# Mutations in a minibinder against a bacterial PIN domain protein

One phenylalanine stood out in the binding site of the target, a bacterial PIN domain-containing protein: every helix of the starting three-helix, 66-residue minibinder reached it. All structures described here were computed, and each effect on binding came from a calculated interface score rather than a measurement.

Target sequence: MLKVVLDTNVLISAILFGGKPRQILEKAIRGEIRLCLSEPILEELGGVLRRSKFDYSPEMIQFILTELTGIADFVNPSETIDIVLEDPDDNRILECAVGAEANYIITGDFHLRKLSRYRNIEVLNVVEFLTRYS

Starting binder: QPTLLELLIKVQRPVAKYILKKMGDEEIEESVEEITEKLDEFFDEFGDEFTDPDEFVDEFIEKLLN

Modelled complex:
């Protein structure tokens, strides 16, 4: 079973806007891939929703986080990674992926995509992943 | 897909409401459902490059009004 980590923007897109990121989330819901999450990723997602202009109540934010946790493999990363200085949240994505022994990180972020591969983890954007696993 | 449908309905409604509010109370006849469908199509065409969901929605509104 493929294990994937979605960065926060891909998660937000899948949840709020739809499109191709939602197709990846749908694959995880159907059990075709294994979505991996960690507490730092959930915290970042919750923070973005709270700061947004969409007026999500705390109850709605908790509902979103709970539903994601219900479909994902939750990991507790043991290794600290600090190689992306420009965006600490990218390091949290790397930590989750390493801790989960993920196959892929799915992101549009330039700093992560520039890596192309971190250890045995391949970094793809949404279109690249779906082209390979449609 | 009950879980996916419930998540879609519940989470996308505040986004659609924000869009309708930003377009004003003037002569806007589109529904929440219509806005949601247009948003999904807009994301498919333009979506991979944003870093801020509020900015993405503002760009959508600009495109919709033009």
């Amino acid at each position: 079973m493929l294990k994937v980590v979605l960065d926060t923007n891909v998660l937000i897109s899948a949840i709020l806007f739809g499109g191709k990121p939602r197709q990846i989330l749908e694959k995880a819901i159907r059990g075709e891939i294994r979505l991996c999450l960690s507490e730092p990723i959930l915290e970042e997602l919750g923070g973005v929703l709270r700061r947004s202009k969409f007026d999500y109540s705390p109850e709605m934010i908790q509902f979103i986080l709970t539903e994601l946790t219900g479909i994902a493999d939750f990991v507790n990363p043991s290794e600290t990674i600090d190689i992306v200085l420009e965006d600490p949240d990218d390091n949290r994505i790397l930590e989750c992926a390493v801790g989960a022994e993920a196959n892929y990180i799915i992101t549009g972020d330039f700093h992560l995509r520039k890596l192309s591969r971190y250890r045995n983890i391949e970094v793809l954007n949404v279109v690249e992943f779906l082209t390979r696993y449609s | 897909q009950p879980t996916l449908l419930e998540l879609l309905i519940k989470v996308q409604r505040p986004v659609a409401k924000y869009i309708l509010k930003k377009m004003g109370d003037e002569e806007i006849e589109e529904s929440v459902e219509e806005i949601t469908e247009k948003l999904d199509e807009f994301f498919d065409e333009f979506g991979d490059e944003f870093t801020d969901p509020d900015e993405f929605v503002d760009e959508f509104i600009e495109k919709l009004l033009n």

That phenylalanine, F17, lay against binder V15, F43, F50, P53, F56 and V57. Binder helix 1 also ran along a largely hydrophobic target surface including I15, L16, Y56 and I64, with R22 nearby. A script made each candidate by mutating the incumbent, the best design up to that point.

## Candidate 1: Q12E+L39Q

Binder Q12 lay at the fringe of target L16, F17, G18 and R22, while binder L39 only grazed F17. The candidate was far inferior by the score, and the starting design remained the incumbent. The complex could not be modelled with confidence, so neither the new contacts nor each mutation's share of the loss could be established.

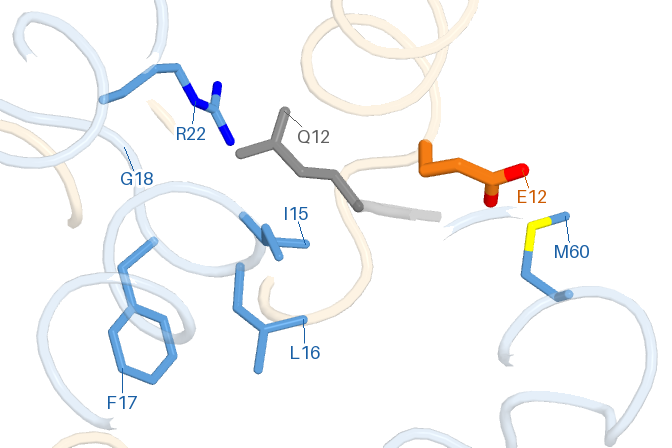
Binder mutation Q12E, with the old side chain in gray, the new one in orange and target residues including L16, F17 and R22 in blue. These views use one predicted model apiece and draw its polar contacts as dashes; a bond that most other predictions lack is treated as absent in the text.

## Candidate 2: V11A+F50Q

Binder V11 sat among target I15, L16, Y56 and I64, its backbone hydrogen-bonded to Y56, and binder loop residue F50 covered target S13 and F17. Predicted affinity rose sharply, making this candidate the incumbent. A11 kept the hydrogen bond and the I64 contact, whereas Q50 merely brushed target N9. Reduced bulk may have let the binder settle more comfortably, but the contacts did not explain the gain, and neither mutation was tested alone.

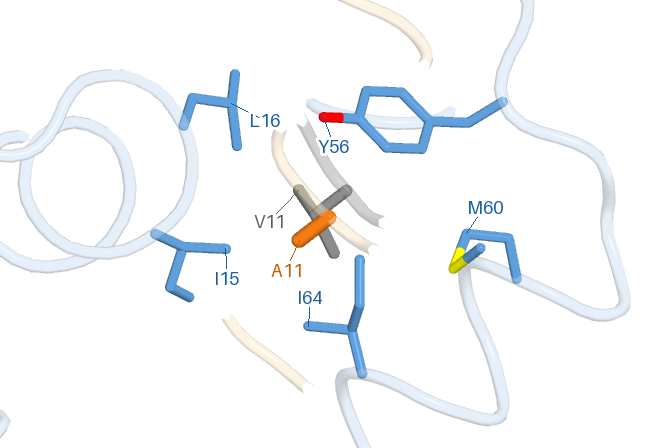
Binder mutation V11A with target I15, L16, Y56, M60 and I64.

## Candidate 3: L4A+Q12V

In the incumbent's helix 1, L4 touched target I29 and I71. Binder Q12 now rested on target L16 and hydrogen-bonded to its backbone and to target R22. Predicted binding was greatly reduced, and both mutations were dropped. A4 and V12 kept the nonpolar contacts, but the hydrogen bonds from position 12 vanished and the binder shifted. Valine's lack of a polar side chain was a plausible cause, although L4A may have contributed.

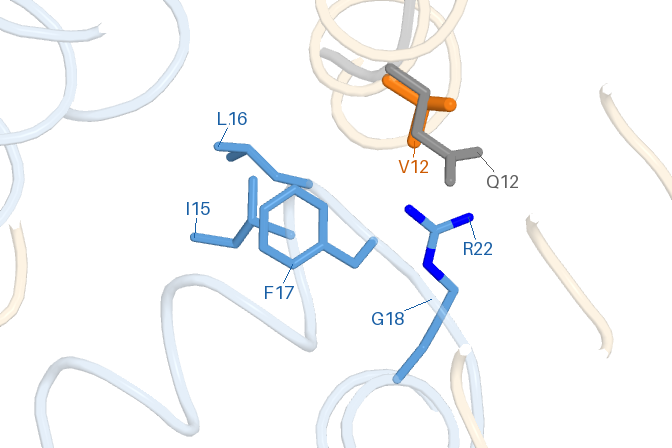
Binder mutation Q12V beside target L16, F17 and R22.

## Candidate 4: Q12T

Threonine alone replaced binder Q12, which bridged target L16 and R22. The result was inferior by the score and was not retained. T12 preserved the hydrogen bonds but no longer lay against L16, suggesting that the shorter side chain supplied the polar chemistry without the same fit in this setting.

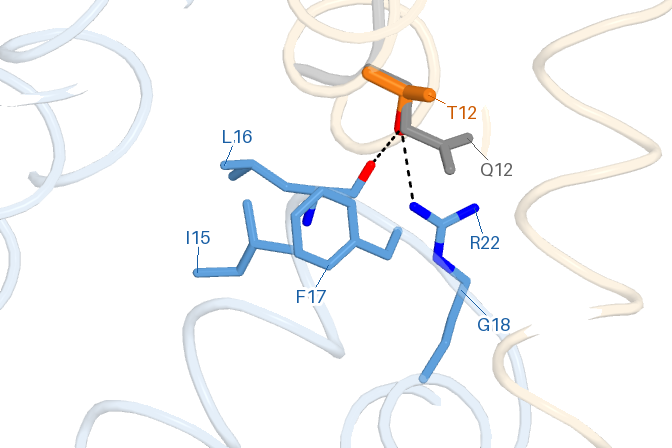
Binder mutation Q12T beside target L16, F17 and R22.

## Candidate 5: Q12D

The same binder glutamine, with its bonds to the target's L16 backbone and R22, became aspartate. Predicted affinity fell steeply, so Q12 stayed. D12 formed a salt bridge with R22 but lost all contact with L16. A carboxylate cannot donate a hydrogen bond to a backbone carbonyl, and the charge pair probably did not repay the lost contact and the cost of shedding water.

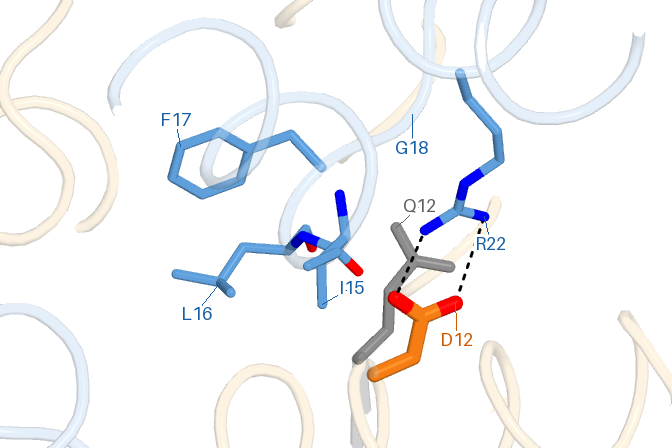
Binder mutation Q12D with target L16, G18 and R22.

## Candidate 6: F43Y+Q50F

F43, in binder helix 2, lay against target S13, F17 and P21, while binder Q50 scarcely reached target N9. Predicted binding was reduced, and the incumbent stood. Y43 kept its neighbors and added a hydrogen bond to S13, but the restored F50 found no stable partner on the target. The new bond evidently did not offset the cost, which could have come from confining the tyrosine hydroxyl or from the bulkier loop residue.

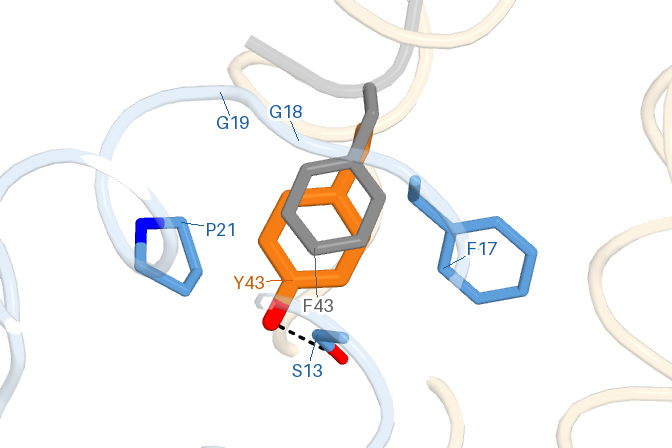
Binder mutation F43Y with target S13, F17 and P21.

## Candidate 7: Y18E

Y18, in binder helix 1, rested on target K53 and F54. Its replacement by glutamate was far inferior by the score and was discarded. E18 still touched F54 but lost K53, forming no salt bridge with it, and binder L39 lost a contact with target F17. A broad aromatic ring likely suited the lysine's aliphatic stem and the neighboring phenylalanine better than a charged group did.

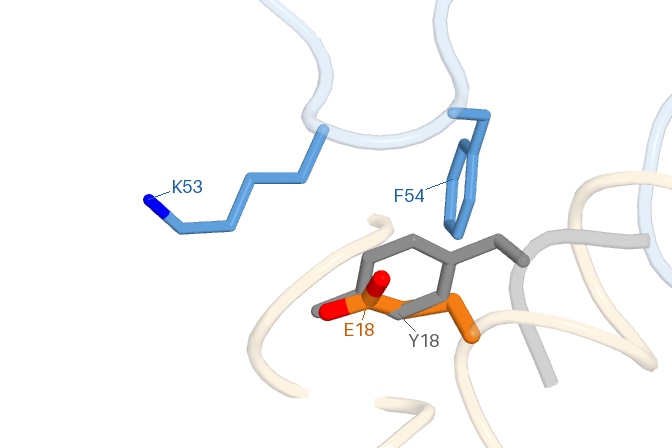
Binder mutation Y18E with target K53 and F54.

## Candidate 8: E49L

Binder loop residue E49 had no lasting contact with the target. With leucine there, predicted affinity rose, and the candidate became the incumbent. The L49 side chain settled against target N9, I12 and F17, while its backbone hydrogen-bonded to target N9 and S13. The gain probably came from recruiting an idle position into the hydrophobic cluster around F17, which also anchored the loop.

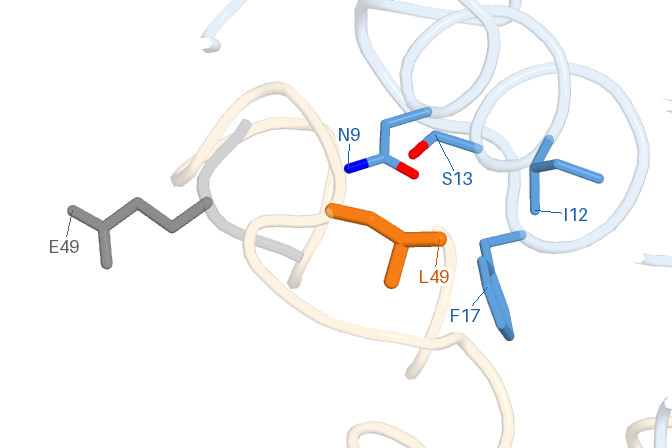
Binder mutation E49L with target N9, I12, S13 and F17, the old binder superimposed on the new pose.

## Candidate 9: L8R

L8, in binder helix 1, contacted target I15, R22 and L25. A large fall in predicted affinity followed the mutation, which was rejected. R8 lost I15 and L25 and placed its positive charge close to R22. Repulsion and the loss of hydrophobic contact were the likely causes.

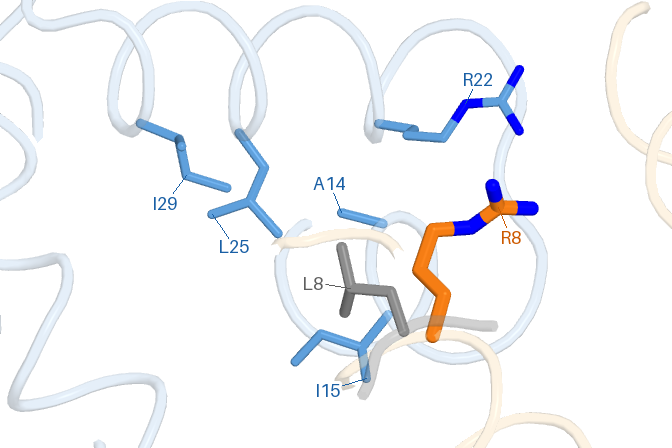
Binder mutation L8R with target I15, R22 and L25.

## Candidate 10: F43L+L49S

Binder F43 touched target S13 and F17 and shared a backbone hydrogen bond with target K20, while binder L49 engaged target N9, I12, S13 and F17. The pair proved inferior by the score and was not carried forward. L43 lay on target S13, F17 and P21 without the K20 bond, and S49 made only glancing contacts. Loss of the L49 anchor would fit the result of candidate 8, though a cost from F43L could not be excluded.

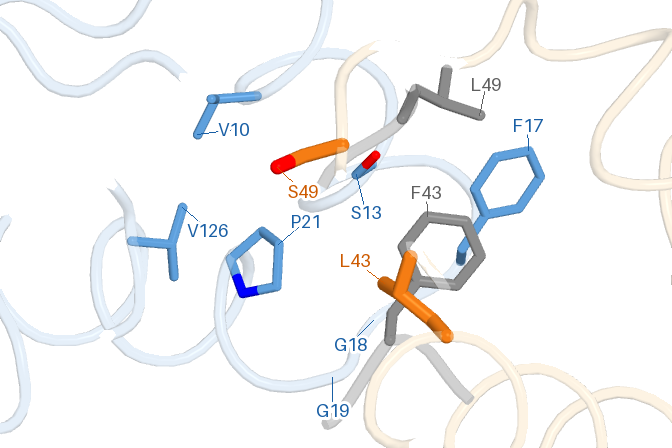
Binder mutations F43L+L49S with target V10, S13, F17 and P21.

## Candidate 11: Q12T

In the current incumbent, Q12 hydrogen-bonded to the target's F17 backbone and to R22, and also leaned on that arginine. Predicted binding was essentially unchanged by threonine, so glutamine remained. T12 kept a bond to R22, bonded to the target's L16 backbone and lay against L16. That last contact, absent in candidate 4, may explain why the mutation was tolerated here.

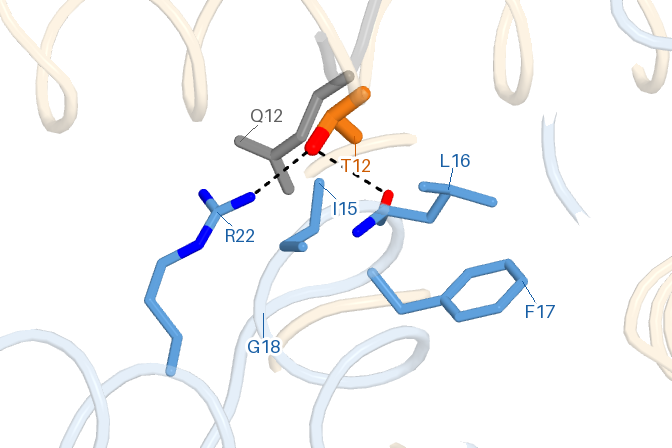
Binder mutation Q12T with target I15, L16, F17 and R22.

## Candidate 12: L8I+Q12H

Binder L8 lay against target I15, R22 and L25, and one helical turn away, Q12 linked target F17 and R22. This candidate was far inferior by the score, leaving the incumbent in place. I8 retained only R22, while H12 bonded to the target's L16 backbone and lost R22. The altered branching at position 8, the rigid ring at position 12, or both could have been responsible.

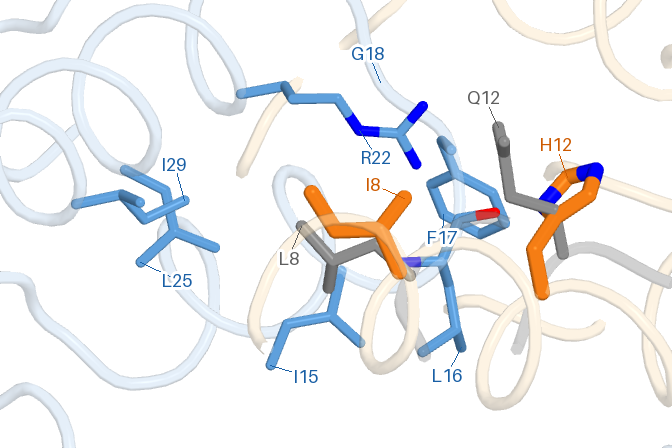
Binder mutations L8I+Q12H with target I15, L16, R22 and L25.

## Candidate 13: P14Q

P14, within binder helix 1, touched target F54 and Y56. Predicted binding was improved, and the candidate took over as incumbent. Q14 hydrogen-bonded to the backbone of target F54 and D55 and lay against target Y56 and M60. Its amide probably satisfied backbone groups in this target loop that proline could not, and removing a proline may also have eased strain in the helix.

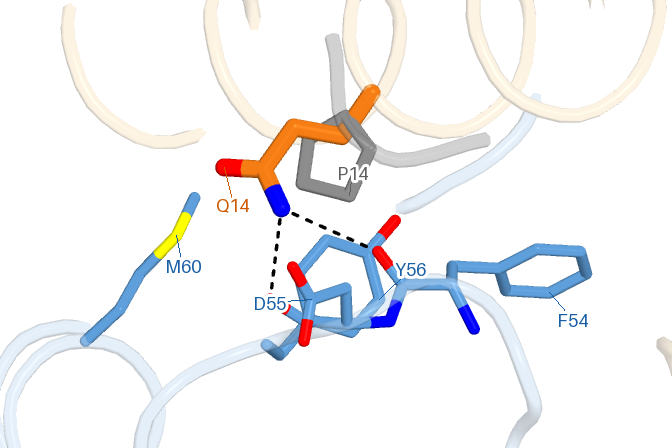
Binder mutation P14Q with target F54, D55, Y56 and M60.

## Candidate 14: Q12T

Binder Q12 now contacted target L16 and F17 and bonded to the F17 backbone, but no longer to target R22. The score put the candidate about level with the incumbent, which was kept. T12 held both nonpolar contacts and hydrogen-bonded to the L16 backbone and R22. As in candidate 11, threonine seemed an adequate substitute when it could rest on L16, and regaining the R22 bond brought no evident advantage.

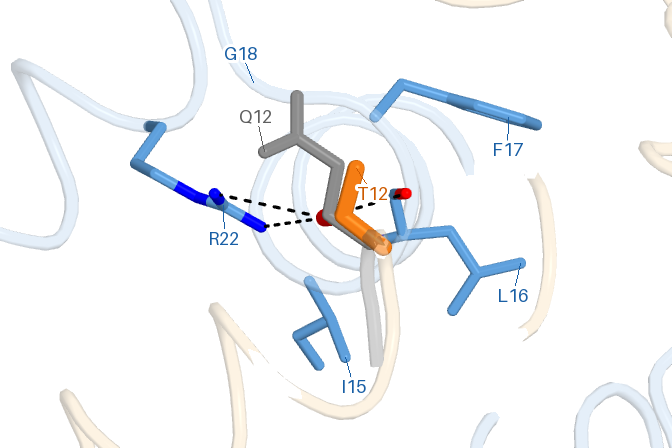
Binder mutation Q12T with target L16, F17, G18 and R22.

## Candidate 15: L39Q

L39, in binder helix 2, lay against target F17. Predicted affinity fell sharply, and leucine was retained. Q39 gave up the ring contact for a hydrogen bond to the target's L16 backbone, apparently a poor exchange in such nonpolar surroundings. This suggested that L39Q had also contributed to the loss in candidate 1.

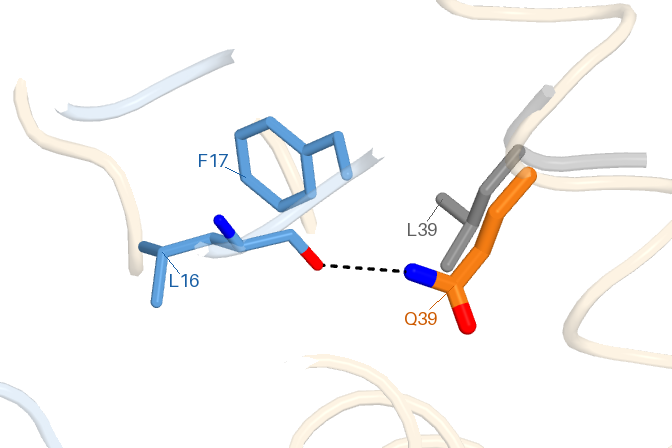
Binder mutation L39Q with target L16 and F17.

## Candidate 16: L8A+T51G

Binder L8 touched target I15 and L25, its backbone bonded to target R22, while binder loop residue T51 just skimmed target N9. Predicted binding was about the same, and the incumbent stayed. A8 lost L25 but contacted I15 and R22 and kept the bond, and the G51 backbone gained a bond to N9. Position 8 may not have needed a large side chain, although a gain from glycine could have masked a loss from alanine.

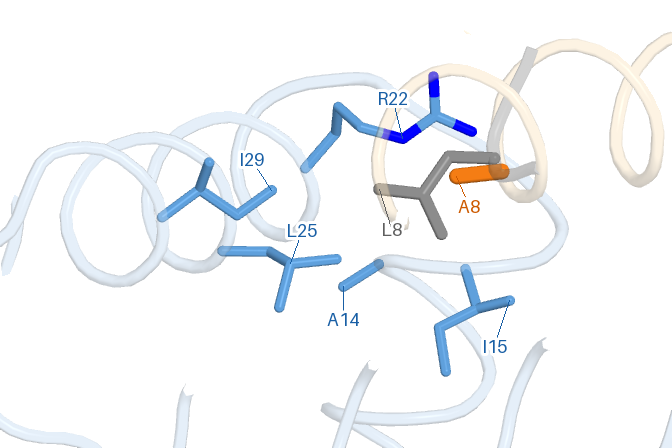
Binder mutation L8A with target I15, R22 and L25.

## The final design: V11A+P14Q+E49L+F50Q

Candidate 13 was the best design overall. It was far superior to the start by the score, and its interface was predicted with confidence.

Final binder: QPTLLELLIKAQRQVAKYILKKMGDEEIEESVEEITEKLDEFFDEFGDLQTDPDEFVDEFIEKLLN

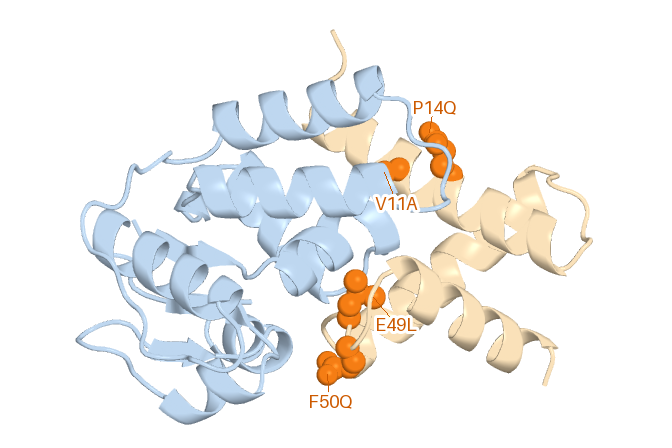
The whole final complex, with the target in pale blue, the binder in pale orange and the side chains that differ from the start as orange spheres.

The predictions favored a nonpolar enclosure for target F17, built from binder V15, L39, F43, L49, P53, F56 and V57. Single mutations supported leucine at positions 39 and 49, as well as the aromatic Y18 against target K53 and F54. Along binder helix 1, L4, L7, L8 and A11 covered the surface formed by target I15, L25, I29 and I64. The small A11 was favored together with the polar Q50, their separate effects unresolved.

Among polar contacts, the predictions favored neutral side chains able to reach the target backbone: glutamine at binder position 14, and glutamine at position 12, where threonine matched it only in the later designs. They disfavored acidic residues at binder positions 12 and 18, a positive charge at position 8 beside target R22, and trading contact with F17 for a hydrogen bond.